# A two-helix minibinder against a Hymenobacter nucleotide kinase

Target, a nucleotide kinase from Hymenobacter (possibly one domain of it): MVIHLLSGPIRSGKTTRLRRWAAGRPDVAGLLMPTDAHGRRYFLDMATGLQWPASARPGQWPVVSIGRFQFAPAAFGWANAALSGAAEAPPAWLVVDEIGPLELRGAGLAPALRQLLEAETRPQHLVLVVRAALVEQVMQHFGLARWPVVPFREQR

Starting binder, 68 residues: SRREKFREELKEFREEGDEMYQQFYRVIKKKNFKSLEERRKLERRIQKVMLGFFRYKQKLLLEQFRKQ

This is the structural model for those sequences.
Amino acid sequence: MVIHLLSGPIRSGKTTRLRRWAAGRPDVAGLLMPTDAHGRRYFLDMATGLQWPASARPGQWPVVSIGRFQFAPAAFGWANAALSGAAEAPPAWLVVDEIGPLELRGAGLAPALRQLLEAETRPQHLVLVVRAALVEQVMQHFGLARWPVVPFREQR
Amino acid sequence: SRREKFREELKEFREEGDEMYQQFYRVIKKKNFKSLEERRKLERRIQKVMLGFFRYKQKLLLEQFRKQ
């Protein structure tokens, strides 16, 4: 397995790049977290087209807070199930968007990511979206140095 | 009251379930499948996601009930 890191500034269009790159590629699956027309985040299962709101609804409790963003906790149940399902019959390219502070605490997408990293059958290529400031911590936390790690490039 | 909050969460869970089933229907209806196998594969994938959400939500509700 080769790990491709996609890192860059916030709002650098990483999700749009991934969607565009994946278009017309039959061996790409995974989980994206795009933003809708109202600025709300949602999870997208790339292979199925299923979507689910990630942002908490007004008045919803409990919530998971990351900075100013409030997420619905059950949305991570949806997201981990989608990612684990994609990883069970792994594609050539598996995408995970995004690994951040929640995952460094063992929450967010960490359960499904750990499961796929420890599985006997893994994708040939794993694309991880990680903030530049967190790359070292994410690499240490998940033991990613066990595999070759390269920058993501659309030309592959 | 605690019972009222629990009833509200159950109602929300039912509404989320209905919404997720409607999305499943829409995704399957809109796809141009090349084969029956392709359709069946997509349906199984969607069902796993739905089941994962329902199991996780049920677990959260039970934990909230027991801790109170």

The site combined a strand carrying the target's Leu50, Gln51 and Trp52, the adjoining loops, and a helical stretch from Pro73 to Glu88 that presented Trp78 among several alanines. The binder's first helix lay mainly along the strand, and its second ran along the helical stretch to the target's Thr48. All structures and outcomes here were computed, with each candidate judged by a predicted interface score and never by experiment.

## The tryptophan pair and the edges of the site

The first candidate combined E16D and F53Y, and predicted affinity rose. The binder's Asp16 still lay against the target's Trp52, as the glutamate had, and added a salt bridge to the target's Arg57. Tyr53 kept the phenylalanine's contacts with the target's Trp52, Ala74 and Trp78. The new ion pair was a plausible cause, although the two replacements were not separated. Both entered the parent sequence, the design on which subsequent candidates were built.

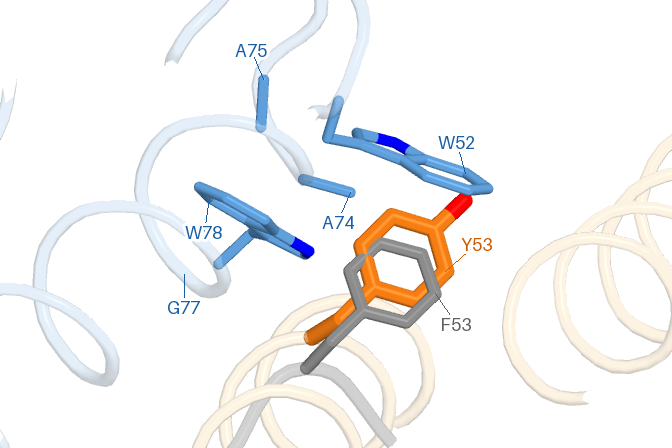
F53Y beside the target's Trp52, Ala74 and Trp78, with the old side chain gray, the new one orange and target residues blue. Here and below, any dashes link polar atoms that lie close in one sampled model; the text follows the consensus of the predictions, so the two can differ.

Q23M with Y53L was predicted to diminish binding sharply, and the model could no longer place the binder reliably. In the parent, Gln23 hydrogen-bonded to the backbone of the target's Gln51, while Tyr53 met both Trp52 and Trp78. Methionine lacks the amide and leucine the broad ring, so either loss could have been responsible.

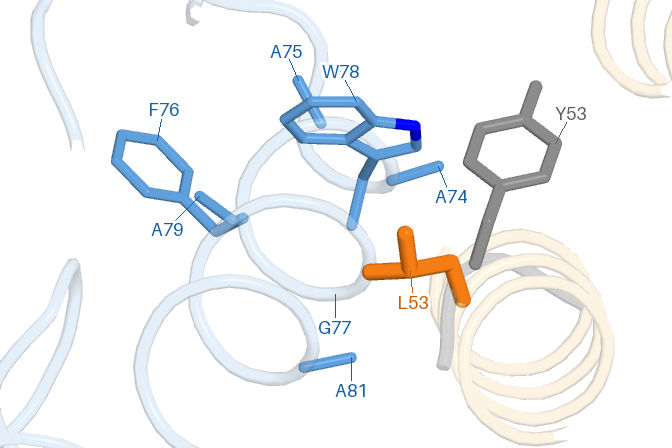
Y53L laid onto the earlier design's pose, near the target's Ala74, Ala75 and Trp78.

L42V was neutral by the score and was not retained. The binder's Leu42 had rested on the target's Thr48, which the shorter valine only grazed, suggesting that this contact contributed little.

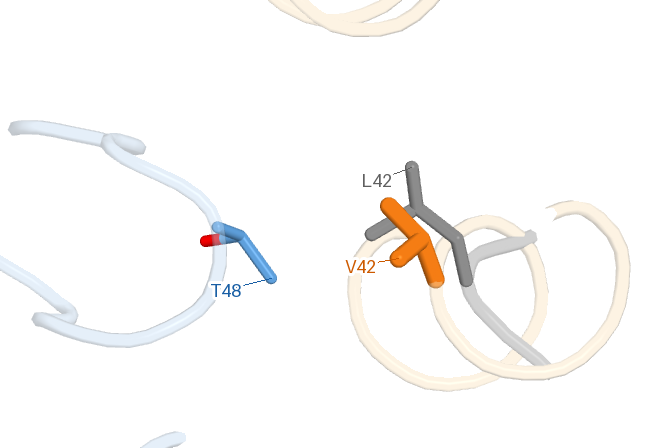
L42V next to the target's Thr48.

Pairing K5F with L60I also left predicted affinity essentially unchanged. The binder's Phe5 gave up the lysine's contact with the target's Trp61, while Ile60 kept Pro73 and reached Pro62 as well. Small gains and losses may have cancelled, and the parent sequence stayed as it was.

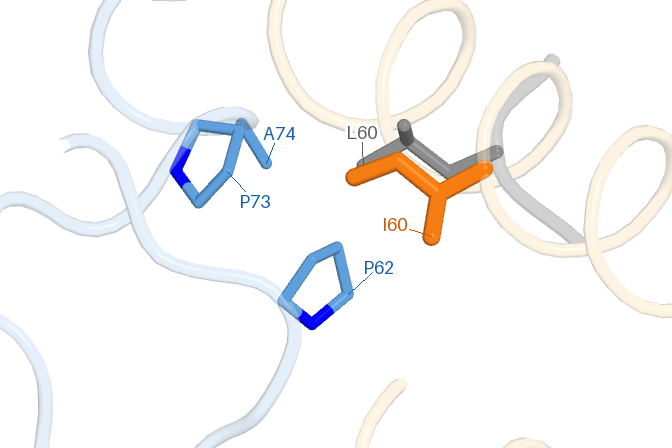
L60I with the target's Pro62, Pro73 and Ala74.

With L42M and Y53D, the modelled interface deteriorated. No dependable pose emerged to show what became of the binder's contacts at Thr48 or the two tryptophans. I suspected Asp53, since a small carboxylate is a poor substitute for a ring on a hydrophobic surface, but Met42 could not be excluded.

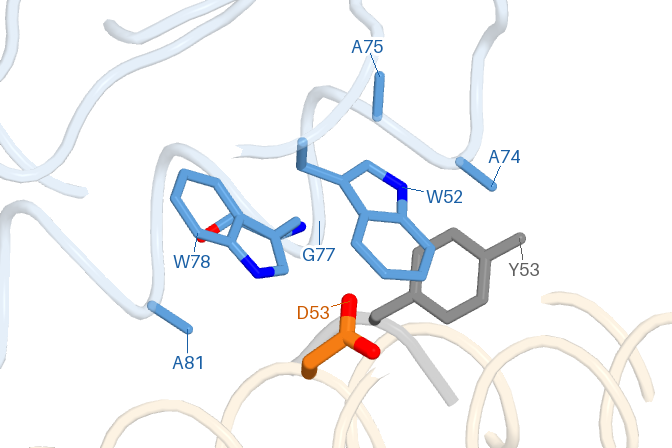
Y53D among the target's Trp52, Ala74 and Trp78.

Q64L was predicted to be beneficial and joined the parent sequence. The binder's Gln64 had touched the target's Trp61, yet the leucine found no consistent partner. Elsewhere, the binder's Lys5 gained a hydrogen bond to the Trp61 backbone and Tyr53 reached Ala75, while contacts with the target's Leu50 and Gly77 lapsed. The benefit may have been indirect, through a small shift in seating or leucine's preference for helices.

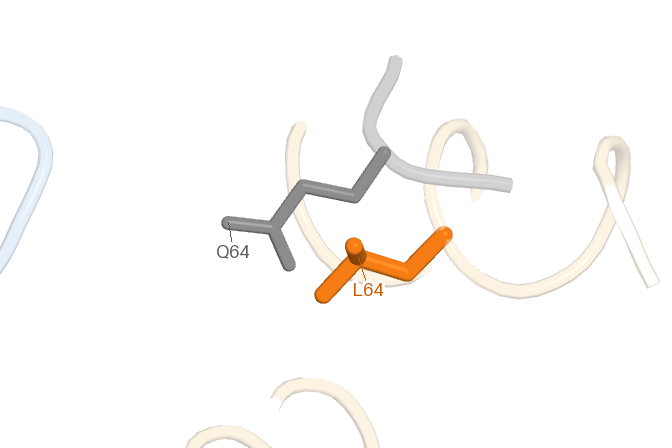
Q64L, with the old binder laid onto the new pose and no target residue close enough to be drawn.

## The strand and the Arg57–Trp61 loop

Predicted affinity fell steeply with M20L and K31R. The binder's Met20 had spanned the target's Trp52 and Trp78, whereas leucine reached only Trp52. In the binder's loop, Arg31 hydrogen-bonded to the backbone of the target's Ala47, which the lysine had scarcely approached. Losing methionine's long, flexible reach seemed the likelier cause, though neither replacement was tested alone.

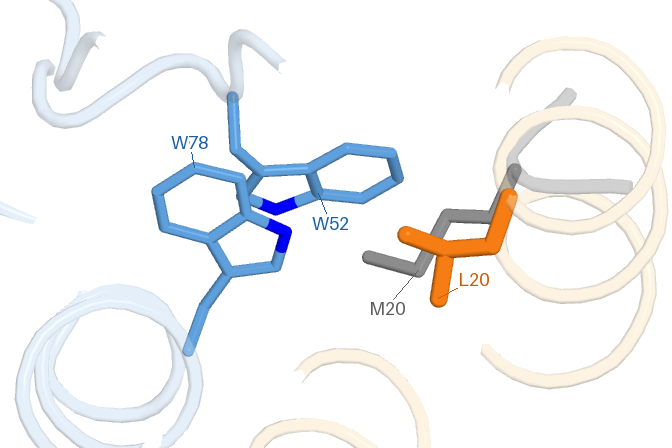
M20L beside the target's Trp52 and Trp78.

The candidate carrying K5M and E19D was far inferior by the score, and its docking was uncertain. Methionine could not reproduce the side-chain hydrogen bond from the binder's Lys5 to the target's Trp61 backbone, and Asp19 offered one methylene fewer than Glu19 to lay against Trp52. Lys5 had been replaced without a net penalty earlier, which pointed toward position 19, but that was before its hydrogen bond appeared.

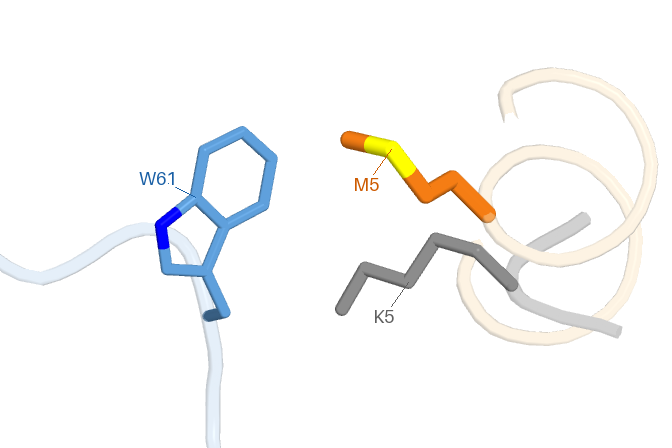
K5M near the target's Trp61.

K57R on its own was predicted to be deleterious. The binder's new arginine kept the lysine's contact with the target's Ala74, but brought its positive charge close to the target's own Arg57. Repulsion was a reasonable inference, and the binder's Tyr53 also slipped off Ala75.

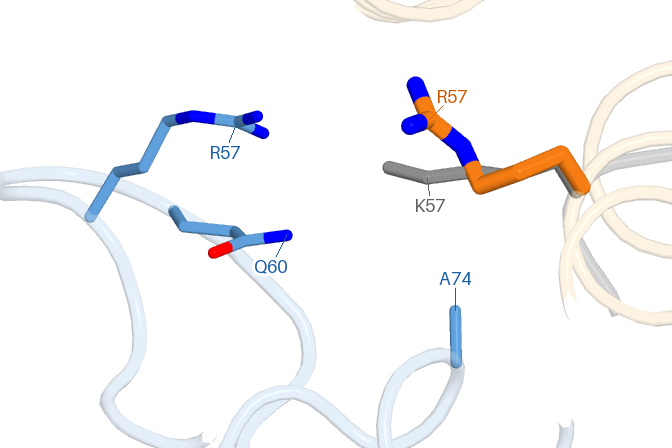
K57R in the binder, with the target's Arg57, Gln60 and Ala74.

Q23N likewise lowered predicted affinity. The binder's Gln23 had lain on the target's Leu50 and hydrogen-bonded to the Gln51 backbone, whereas asparagine merely brushed the strand. The amide was preserved, so the missing methylene apparently left it too short to do either job.

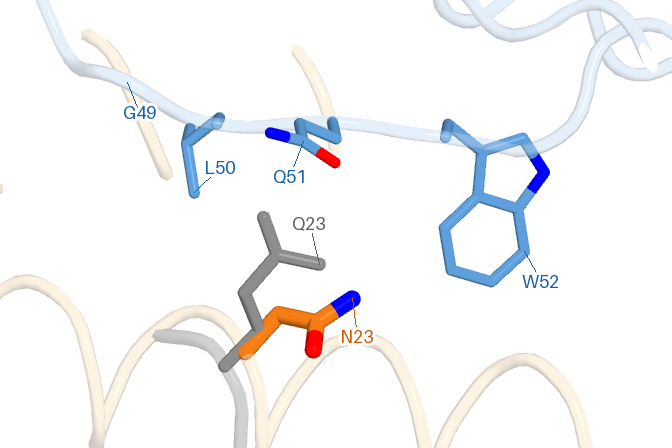
Q23N along the target's Leu50, Gln51 and Trp52.

The modelled interface deteriorated with E12H. The binder's Glu12 had formed a salt bridge with the target's Arg57, and histidine, which is mostly uncharged at neutral pH, kept only the packing. The bond from the binder's Lys5 to Trp61 also disappeared, while Leu64 settled against that tryptophan. The result suggested that the negative charge mattered here.

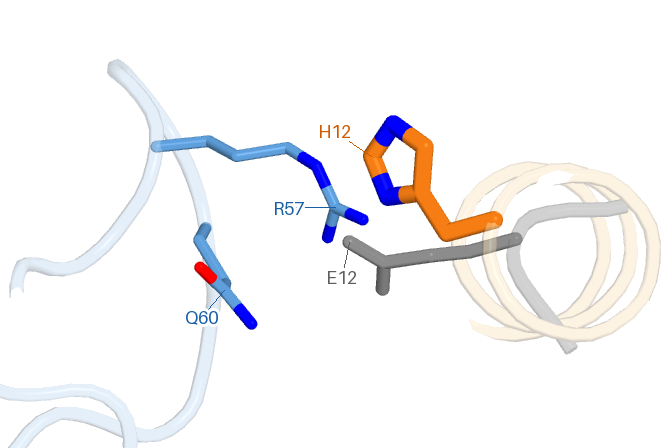
E12H facing the target's Arg57 and Gln60.

E9Q together with E43N was predicted to boost binding substantially, and both passed into the parent sequence. The binder's Glu9 had hardly reached the target's Trp61. Gln9 packed against it and hydrogen-bonded to its backbone, while the bond from Lys5 was lost. Unlike a carboxylate, an amide can donate a hydrogen bond, which may explain the new fit. The binder's Glu12 also engaged the target's Gln60, and Phe24 met Leu50. Position 43 had no persistent target contact before or after, so Gln9 was the more obvious contributor, though this remained unproven.

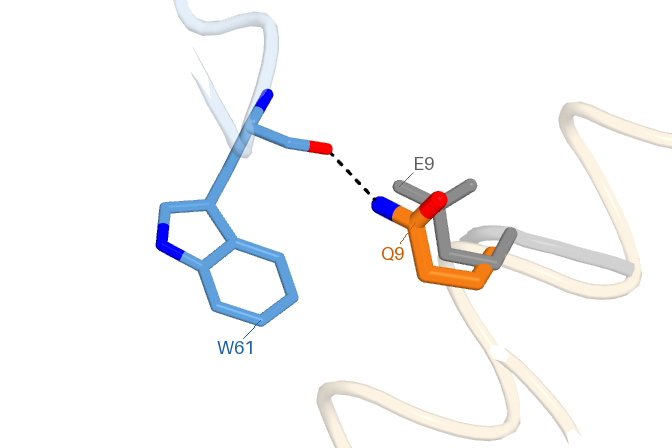
E9Q beside the target's Trp61.

## The Thr48–Leu50 patch

V27I with L42T was inferior by the score. The binder's Ile27 touched the target's Leu50 just as valine had, but Thr42 lost contact with Thr48. The binder's Phe24 also left Leu50, and Lys48 came away from the target's Ala81 and Ser84. Since valine had been tolerated at position 42, shortening alone was an unlikely explanation. Threonine's polarity or the extra bulk at position 27 may have disturbed the fit.

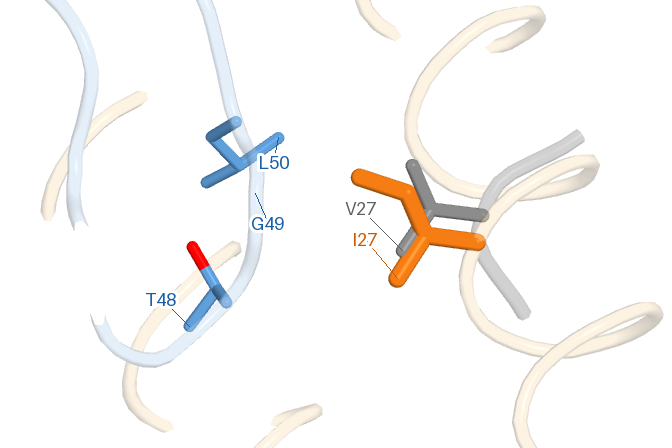
V27I with the target's Thr48, Gly49 and Leu50.

When L42T was paired with V49I, predicted affinity again fell. The binder's Thr42 only skimmed the target's Thr48. Ile49 kept the target's Trp78 and Ala82, but exchanged Ala81 for Asp45. The binder's Arg45 lost its bond to the Ala82 backbone and Phe24 left Leu50, although new contacts appeared toward the binder's C terminus. The larger isoleucine may have tilted the helix, but Thr42 was common to both of these candidates and could equally have been the cause.

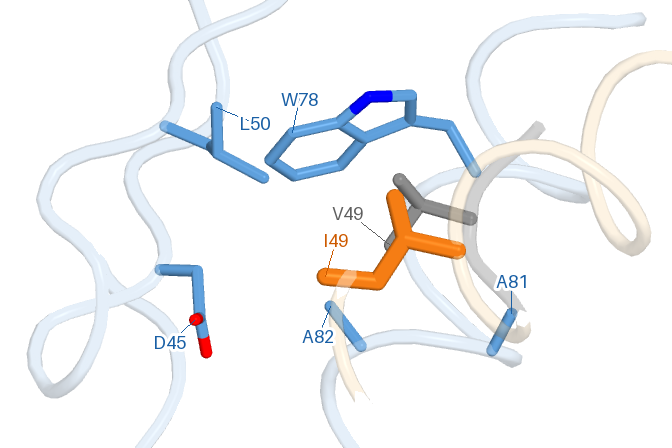
V49I among the target's Asp45, Trp78, Ala81 and Ala82.

## Around Trp52

E19H combined with L42Q was predicted to be strongly deleterious, leaving no trustworthy binding geometry. In the parent, the binder's Glu19 had lain on the target's Trp52 and Leu42 on Thr48. Both candidates that altered Glu19 fared very poorly, hinting that its length and charge suited this spot, but each carried a second replacement.

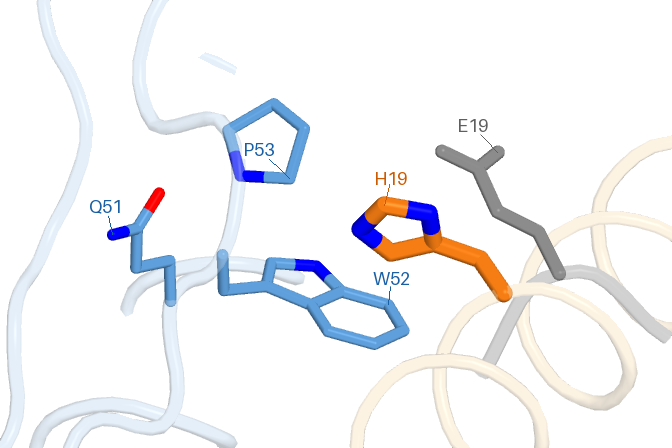
E19H by the target's Gln51, Trp52 and Pro53.

D16H was predicted to diminish binding. The binder's histidine stayed on the target's Trp52 and packed against Arg57, but offered that arginine a hydrogen bond in place of the aspartate's salt bridge. The binder's Glu19 picked up an ion pair with Arg57, while Glu12 lost its bonds to both Arg57 and Gln60. As at position 12, a carboxylate seemed the better partner for the arginine.

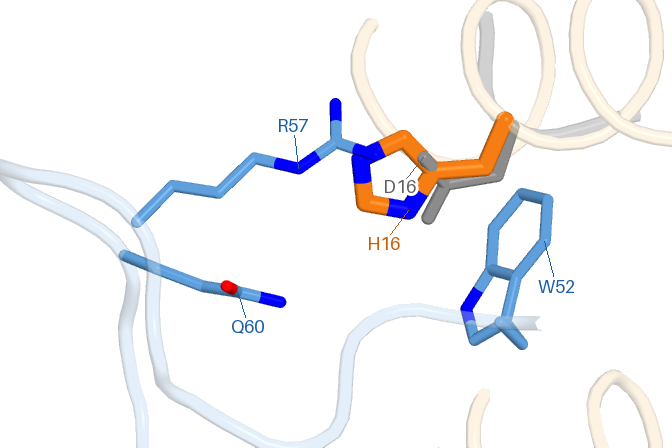
D16H with the target's Trp52, Arg57 and Gln60.

## What the site asked of a binder

The best design carried E9Q, E16D, E43N, F53Y and Q64L. It was far superior to the start by the score, and its interface was modelled with confidence.

Final sequence: SRREKFREQLKEFREDGDEMYQQFYRVIKKKNFKSLEERRKLNRRIQKVMLGYFRYKQKLLLELFRKQ

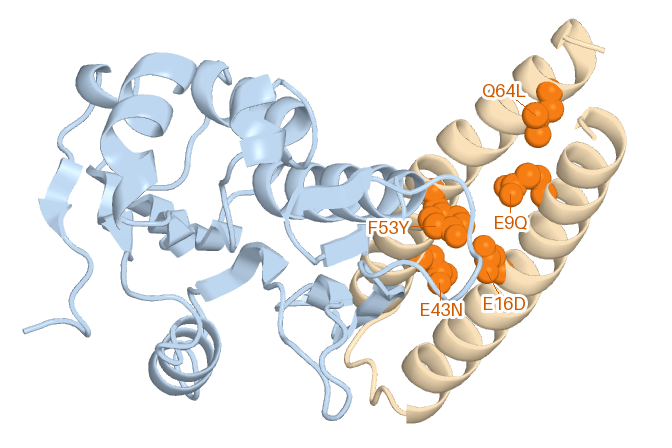
The final complex, with the target pale blue, the binder pale orange and the side chains that differ from the start as orange spheres.

At the centre, the predictions favored a flexible methionine at binder position 20 and an aromatic ring at 53, each spanning the target's Trp52 and Trp78, with Glu19 and a compact Val49 alongside. That evidence came from paired replacements. Single replacements gave firmer support to carboxylates at 12 and 16, facing the target's Arg57, and to a full-length glutamine at 23, reaching the Gln51 backbone.

Toward the edges, the favored design placed Gln9 and Leu64 on the target's Trp61, and Phe24, Val27 and Ile46 on Leu50. The binder's Arg45 and Lys48 paired with the target's Asp45 and Glu88, though neither was varied. Position 42 accepted leucine or valine.

The predictions argued against histidine in place of the acids, a shorter amide at 23 and an arginine at 57 near the target's own. More tentatively, they disfavored polar residues at 42, extra bulk at 27 or 49, leucine at 20 and any loss of the ring at 53.